# Mutational analysis of a minibinder against an Enterobacterales prophage protein

A helical methionine lay at the center of the binding site on the target, a prophage protein from Enterobacterales. Its nonpolar surroundings were bordered by polar helical residues on one side and an acidic loop on the other.

Target sequence: MSYEITIQQAANRADQANVTLLMLSKAIDDMDICDIETAVVMACDLVGSVAAWLIEEQAQREKAHA

Starting minibinder, 87 residues: MEPIIEFTPEEFSRLMSRAAKAFGGDISEEEAAERLVEKMNEADPEITVSFEKLDNGNVAFILESEKPPREVVGFFFLFLLHFILNN

Predicted complex (target, then binder):
């Protein structure tokens, strides 16, 4: 199994997800449910990429043990 | 009356550094905010976006419009996110 993204990309996507949630926390009281859903989906997709990278990294580190 | 979205200096810097990157880099965070606001105002002429630094150091984005506040806040939020996350 190989990495679909680099560590730099994973770090950036984690930050992007956090920024998305930060902005949502500022505006959620004044948003339509459809816009809230859009933001949640965006954050979910970004976090999914980071999780995938972490799962692969964890597997690679387990293989590296003697 | 008019929606105001307020960010701490740290939050503003974090958001605008991403906007600066989307504009090709080599510009200040304040210049990035100015260009971003210009793009928002071009995208929806019925919404006038501006920002100002407050006495406590926070930065307030002021959204002036005759549209319902909910619609105005939604525009600001999604435009900003799609702009800074997709560039």
């Amino acid at each position: 199994m190989s990495y679909e993204i680099t560590i730099q990309q994973a770090a950036n996507r984690a930050d992007q997800a956090n920024v998305t949630l930060l902005m949502l926390s500022k505006a959620i009281d004044d948003m339509d449910i459809c816009d809230i859903e859009t933001a949640v989906v965006m954050a979910c997709d970004l976090v999914g990429s980071v999780a995938a990278w972490l799962i692969e990294e964890q597997a690679q580190r387990e293989k590296a043990h003697a | 009356m008019e929606p105001i979205i307020e960010f701490t200096p740290e939050e503003f810097s974090r958001l605008m550094s991403r906007a600066a990157k989307a504009f090709g880099g080599d510009i200040s965070e304040e210049e990035a905010a100015e260009r971003l606001v210009e793009k928002m105002n071009e995208a929806d002429p019925e919404i006038t976006v501006s920002f100002e630094k407050l006495d406590n150091g926070n930065v307030a984005f002021i959204l002036e419009s005759e549209k319902p506040p909910r619609e105005v806040v939604g525009f600001f939020f999604l435009f900003l996110l799609h702009f800074i996350l997709n560039n």

In the starting model, binder Leu15, Phe77, Leu80 and Leu81 surrounded this methionine, target Met23. Binder helix 1 ran along target Asn12 to Lys26, while helix 3 extended to the loop containing target Asp30 and Asp32. Each step introduced mutations into the running best binder. All structures and effects on binding were obtained by computation, not by experiment.

## 1. Arg70Lys + Leu81Gln

For the binder carrying Arg70Lys + Leu81Gln, predicted association was on par with the starting design. In helix 3, Lys70 touched target Asp30 but gave up the arginine's contact with Met31 and salt bridge to Asp32. Gln81 retained target Met23 and Met42 but lost Thr20. These interactions appeared dispensable here, and neither mutation was kept.

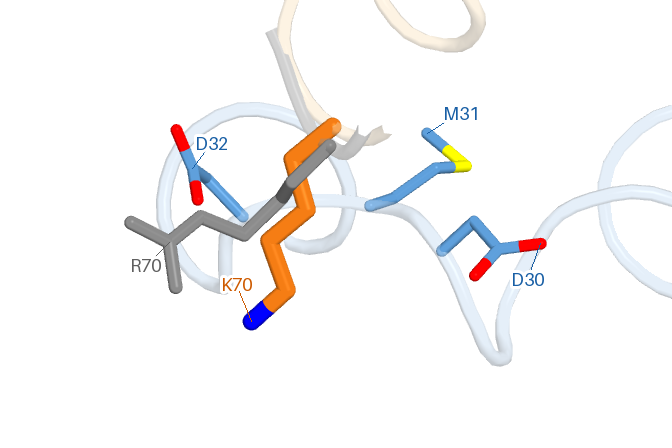
Arg70Lys beside target Asp30, Met31 and Asp32, with the old side chain gray, the new one orange and target residues blue. Throughout, dashed lines are the polar contacts of just the one model drawn; the text follows the consensus of the predictions, so the two can differ.

## 2. Leu15Lys

Leu15Lys gave a large loss of predicted affinity. Leu15, in binder helix 1, had rested against target Met23, and the variant could not be placed reliably on the target. Burying a charged amine in this nonpolar patch was probably costly, and leucine was retained.

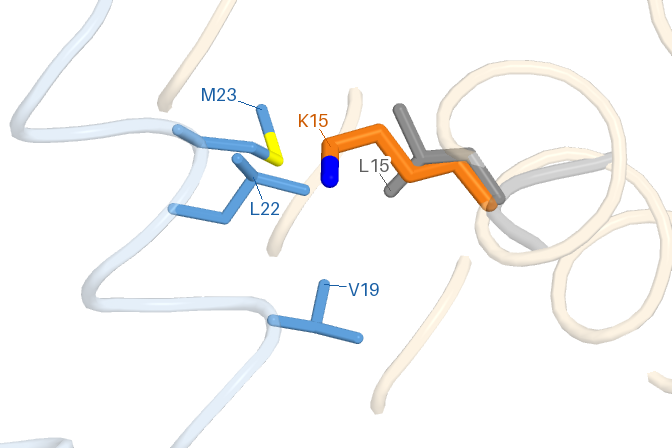
Leu15Lys, superimposed on the earlier design's pose, with target Val19, Leu22 and Met23.

## 3. Glu11Ser + Phe77His

When Glu11Ser + Phe77His was examined, predicted binding was greatly diminished. Glu11 in helix 1 had touched target Leu22 and formed a salt bridge with Lys26, while Phe77 in helix 3 had contacted target Met23, Leu24, Met31 and Ala39. No dependable binding geometry emerged, and the loss could not be assigned to either mutation. Both were discarded.

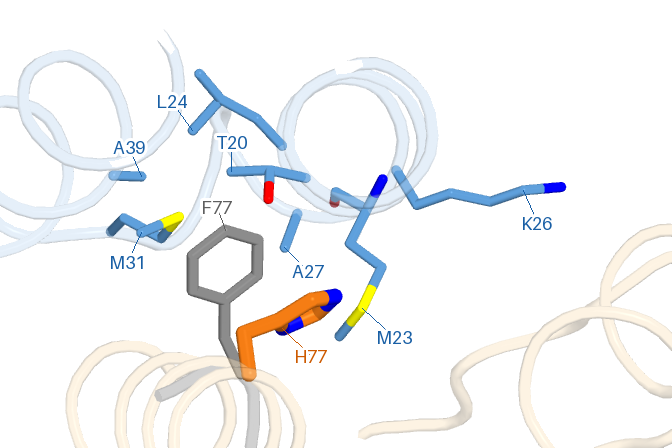
Phe77His, superimposed on the earlier design's pose, with target Thr20, Met23, Leu24, Lys26, Ala27, Met31 and Ala39.

## 4. Glu6Tyr + Arg18Leu

Following Glu6Tyr + Arg18Leu, the modelled complex was about equally stable. Position 6 in strand 1 kept its hydrogen bond to target Lys26, as expected of a backbone interaction. In helix 1, Leu18 replaced a hydrogen bond to target Asn12 and a salt bridge to Asp15 with packing against Val19. Nonpolar contact may have offset the polar losses, and the running best was unchanged.

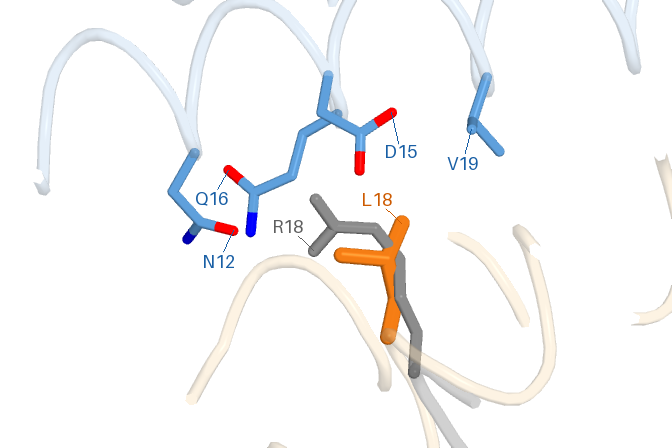
Arg18Leu with target Asn12, Asp15, Gln16 and Val19.

## 5. Val73Met

With Val73Met, computed association was comparable to that of the running best. The longer side chain in helix 3 met the same target residues as valine, Ala27 and Asp30, suggesting that extra reach offered little at the edge of the loop. Valine remained.

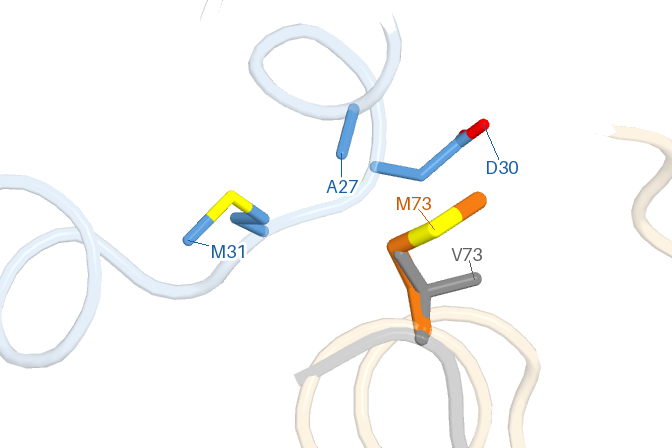
Val73Met with target Ala27, Asp30 and Met31.

## 6. Lys21Glu + Leu81Phe

Lys21Glu + Leu81Phe lowered predicted affinity and was rejected. Lys21 in helix 1 had made no persistent target contact, whereas Leu81 had sat among target Thr20, Met23 and Met42. A rigid ring may have crowded that space, but the variant's placement was uncertain and the charge reversal could also have contributed.

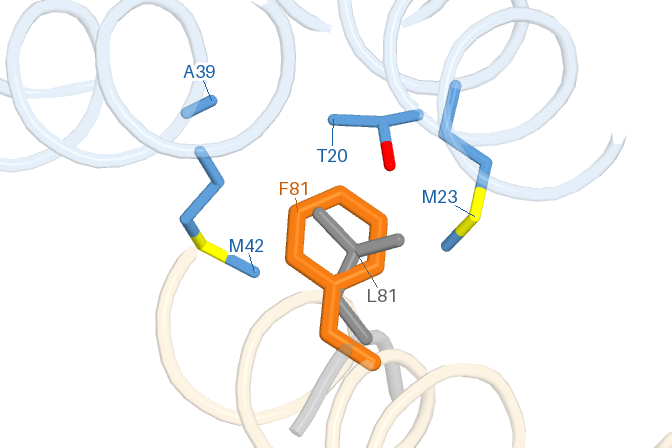
Leu81Phe with target Thr20, Met23, Ala39 and Met42.

## 7. Glu11Gly + Phe77Met

Glu11Gly + Phe77Met diminished predicted binding and was not kept. Glycine removed the carboxylate paired with target Lys26 and generally destabilizes helices, while methionine replaced the ring beside target Met23 and Met31 with a flexible chain. Either could have mattered, and no trustworthy model of the complex was obtained.

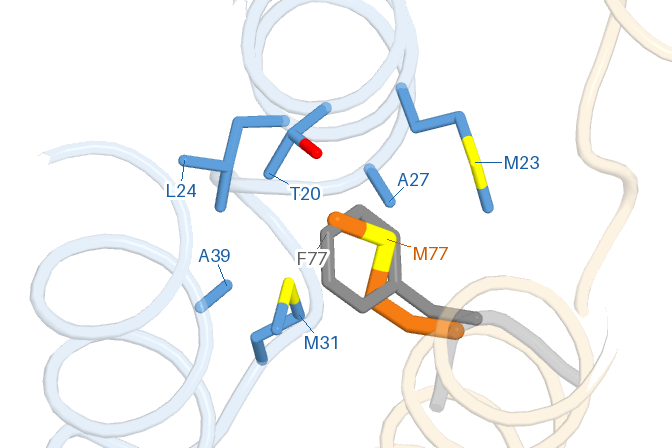
Phe77Met with target Thr20, Met23, Leu24, Ala27, Met31 and Ala39.

## 8. Phe77Lys

Following Phe77Lys, the complex was predicted to be less stable. The new contacts could not be defined, but a long cationic side chain plausibly fitted poorly between target Met23 and Met31, despite the acidic loop nearby. The starting design remained the running best.

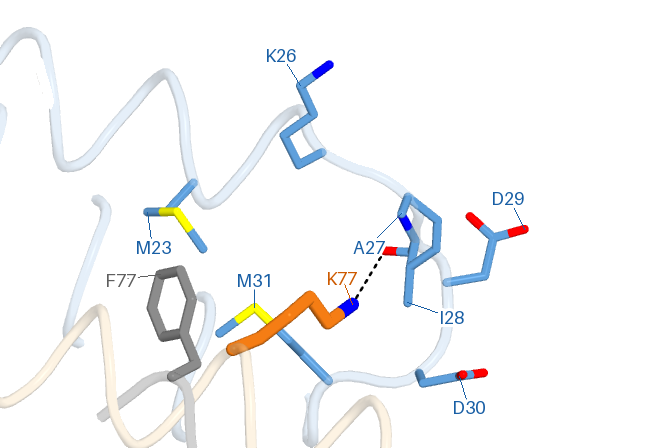
Phe77Lys with target Met23, Lys26, Ala27, Ile28, Asp29, Asp30 and Met31.

## 9. Leu63Ile + Arg70Lys

For the binder carrying Leu63Ile + Arg70Lys, predicted association roughly matched the running best. Position 63 in strand 3 had no lasting target contact with either side chain. Lys70 lay against target Asp30 and Met31, and losing the Asp32 salt bridge again carried no evident cost. Neither mutation was adopted.

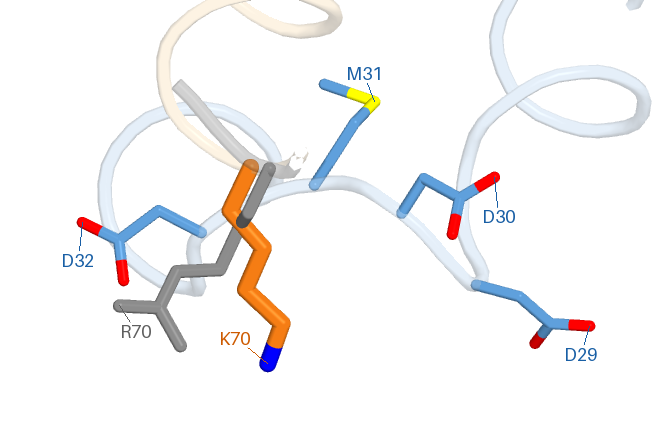
Arg70Lys with target Asp29, Asp30, Met31 and Asp32.

## 10. Phe77Glu

Phe77Glu produced a large gain in predicted affinity and became the running best. Glu77 kept contact with target Met23 and Met31, left Leu24 and Ala39, and reached Ala27. Binder Arg70 meanwhile exchanged packing against target Met31 for a hydrogen bond to the Asp29 backbone.

The carboxylate had no identified salt bridge, so charge pairing did not explain the gain. A smaller side chain may instead have let helix 3 settle more comfortably, with glutamate's methylene groups preserving nonpolar contact.

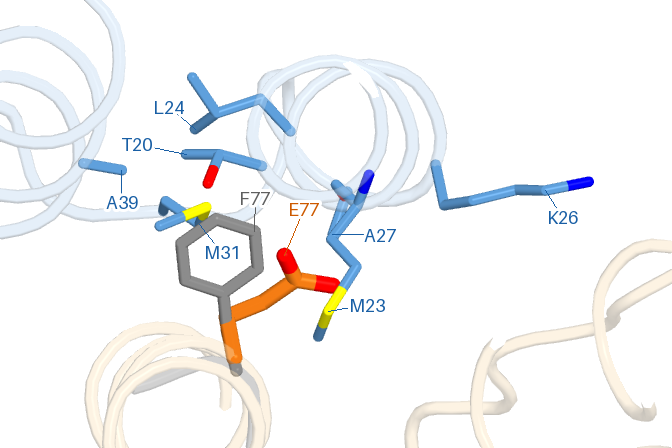
Phe77Glu with target Thr20, Met23, Leu24, Lys26, Ala27, Met31 and Ala39.

## 11. Ile5Leu + Glu77Val

When Ile5Leu + Glu77Val was examined, predicted binding was enhanced, and both mutations were carried forward. In strand 1, Ile5 had only grazed target Lys26 and Ala27, whereas Leu5 packed against Ala27. Val77 retained target Met23 and Met31, and binder Phe7 and Phe76 joined the cluster around Met23. A compact, uncharged residue plausibly suited the methionines, although its effect was not separated from that of Leu5.

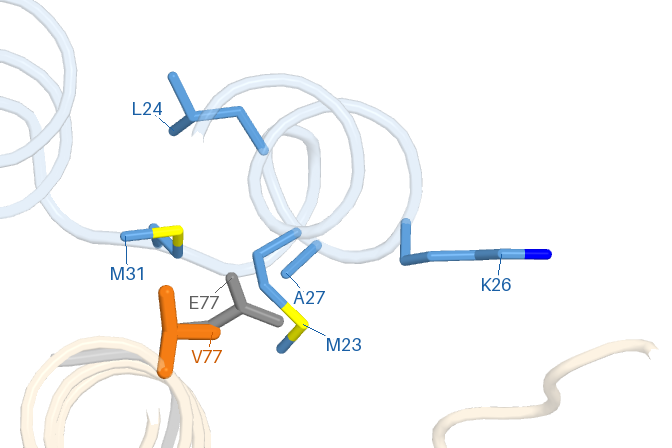
Glu77Val with target Met23, Leu24, Lys26, Ala27 and Met31.

## 12. Arg18Ala + Val77Met

Following Arg18Ala + Val77Met, the modelled complex was much less stable, and the pair was rejected. Ala18 lost the hydrogen bond to target Asn12 and the salt bridge to Asp15, supplying little packing in return. Met77 extended to target Leu24, as phenylalanine had, and binder Arg70 and Leu85 lost hydrogen bonds to target Asp29 and Gln16, respectively. Too little side chain at position 18, too much at 77, or both could have been responsible.

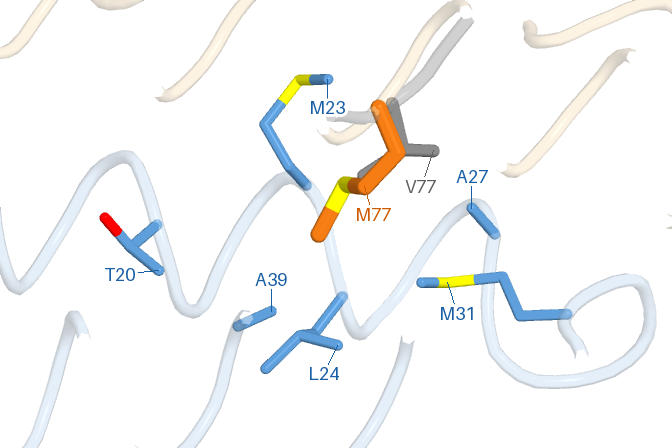
Val77Met with target Thr20, Met23, Leu24, Ala27, Met31 and Ala39.

## 13. Arg18Gln + Leu80Phe

For the binder carrying Arg18Gln + Leu80Phe, predicted association was favored over the running best, and both mutations were kept. Gln18 gave up the salt bridge but hydrogen-bonded to target Asn12, Asp15 and Gln16, consistent with an amide's ability to both donate and accept. Phe80 in helix 3 covered target Val19 as well as Met23. Binder Leu15 also gained target Val19 and Leu22, and binder Lys21 bonded to target Asn12. Polar bonding and broader packing may both have helped.

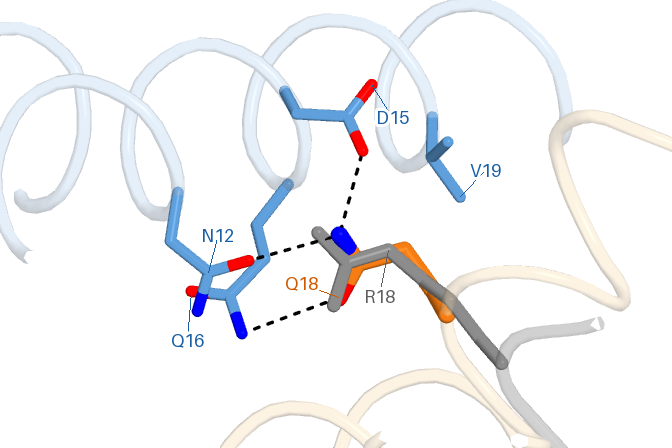
Arg18Gln with target Asn12, Asp15, Gln16 and Val19.

## 14. Leu15Ile + Leu81Lys

Leu15Ile + Leu81Lys caused a large loss of predicted affinity and was discarded. Ile15 preserved the contacts with target Val19, Leu22 and Met23. Lys81 kept target Met42 but lost Thr20 and Ala39, while binder Phe7 and His82 disengaged from target Met23 and Met42, respectively. A charge in this largely nonpolar pocket was the likelier cause, though isoleucine's branching could not be excluded.

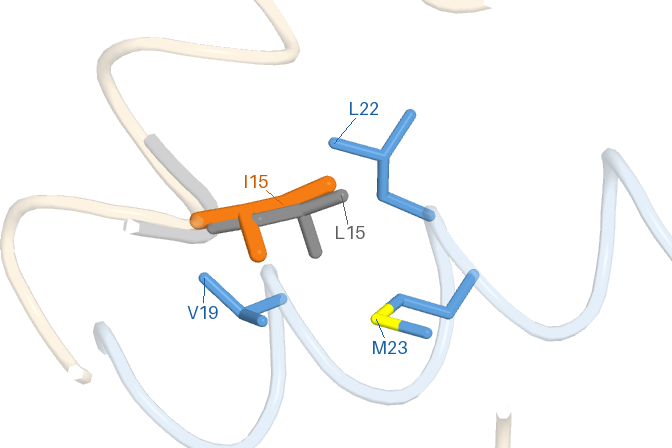
Leu15Ile with target Val19, Leu22 and Met23.

## 15. Leu81Ile + Leu85Ile

Leu81Ile + Leu85Ile left predicted binding essentially unaffected. Ile81 still met target Thr20, Ala39 and Met42, and Ile85, a turn further along helix 3, retained target Met42 and Leu46 while losing Gln16. This surface appeared to accept either aliphatic shape, and the leucines stayed.

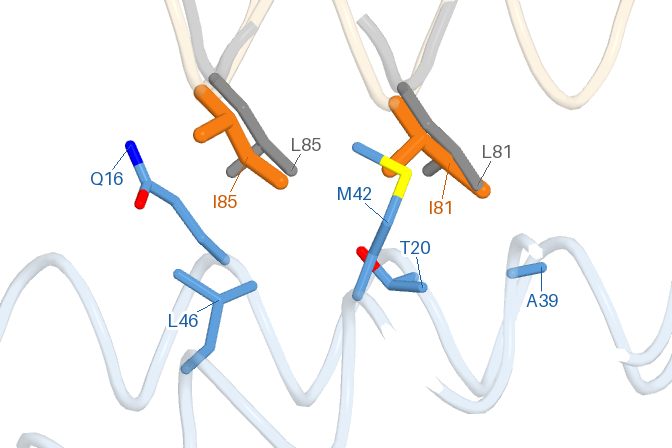
Leu81Ile + Leu85Ile with target Gln16, Thr20, Ala39, Met42 and Leu46.

## 16. Glu11Ala + Phe76Tyr

Following Glu11Ala + Phe76Tyr, the computed stability of the complex was about the same. Ala11 maintained contact with target Leu22 without the Lys26 salt bridge, suggesting that the ion pair contributed little. In helix 3, Tyr76 rested against target Met23 as phenylalanine had. Neither mutation was carried forward.

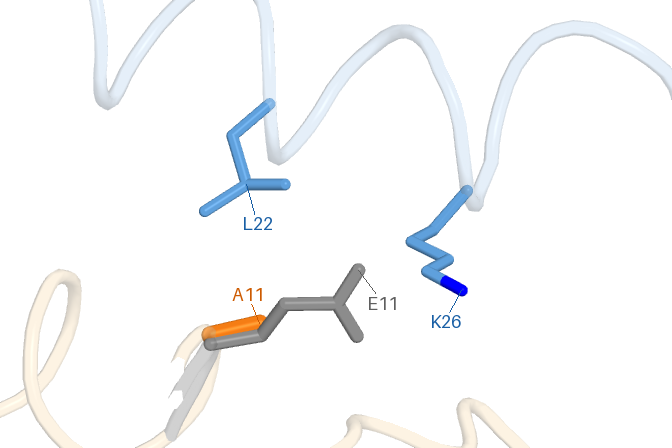
Glu11Ala with target Leu22 and Lys26.

## 17. Glu11Asp + Val73Phe

With Glu11Asp + Val73Phe, predicted association was disfavored relative to the running best, which was retained. Asp11 touched target Leu22 and lost the Lys26 salt bridge, but so had alanine without penalty. Phe73, like valine, contacted target Asp30. The contacts thus left the decline unexplained; aspartate's low helix propensity or aromatic bulk beside the loop were possible causes.

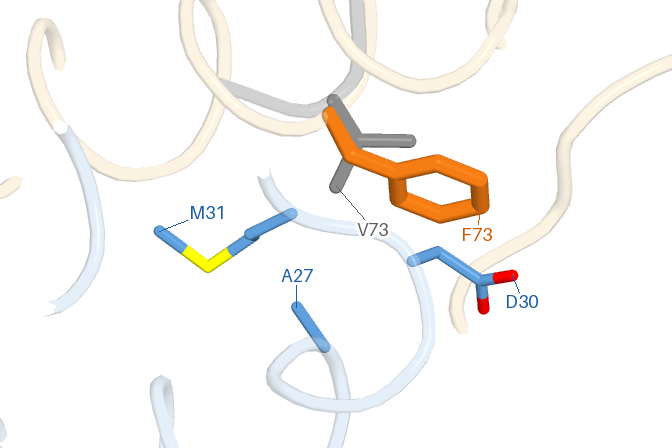
Val73Phe with target Ala27, Asp30 and Met31.

## 18. Leu81Val

Leu81Val gave approximate parity in predicted affinity and was not adopted. The shorter side chain kept target Thr20 and Met42 but no longer reached Ala39. Binder Leu78 took up that contact, which may have compensated.

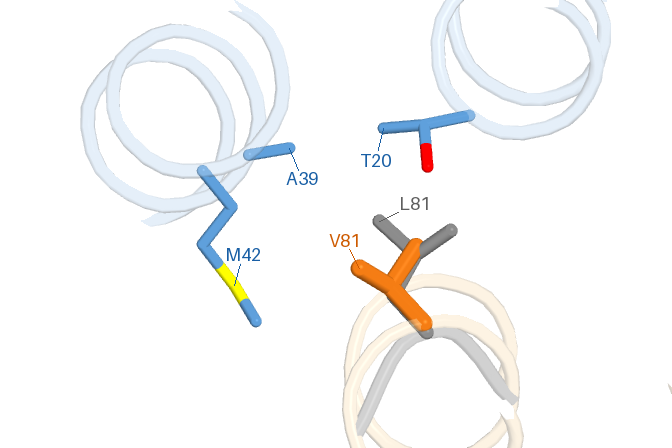
Leu81Val with target Thr20, Ala39 and Met42.

## Final design and preferences of the target

The best design arose in step 13 and carried Ile5Leu + Arg18Gln + Phe77Val + Leu80Phe relative to the start. Its predicted binding was far stronger, and its interface was modelled with confidence.

Final sequence: MEPILEFTPEEFSRLMSQAAKAFGGDISEEEAAERLVEKMNEADPEITVSFEKLDNGNVAFILESEKPPREVVGFFVLFFLHFILNN

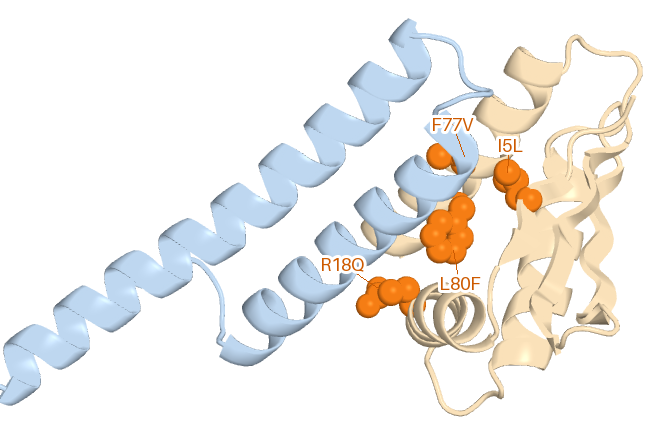
The whole final complex, with the target pale blue, the binder pale orange and side chains that differ from the start as orange spheres.

The predictions favored a nonpolar enclosure for target Met23, formed by binder Phe7, Leu15, Phe76, Val77 and Phe80, with Leu5 against nearby target Ala27. Position 77 gave the clearest isolated gain and appeared to prefer modest volume: glutamate and valine occurred in improved designs, whereas lysine was unfavorable alone, as were histidine and methionine in paired mutations. Beside target Met42, aliphatic residues served well, with leucine, isoleucine or valine accepted at binder position 81 and leucine or isoleucine at 85.

At the polar end, the favored design placed Gln18 among target Asn12, Asp15 and Gln16, although its benefit was seen only together with Phe80. Salt bridges from binder positions 11, 18 and 70 appeared replaceable. The predictions argued against lysine at binder positions 15 and 77 and, less certainly because these mutations came in pairs, against lysine or phenylalanine at 81, alanine at 18, phenylalanine at 73, and glycine, serine or aspartate at 11.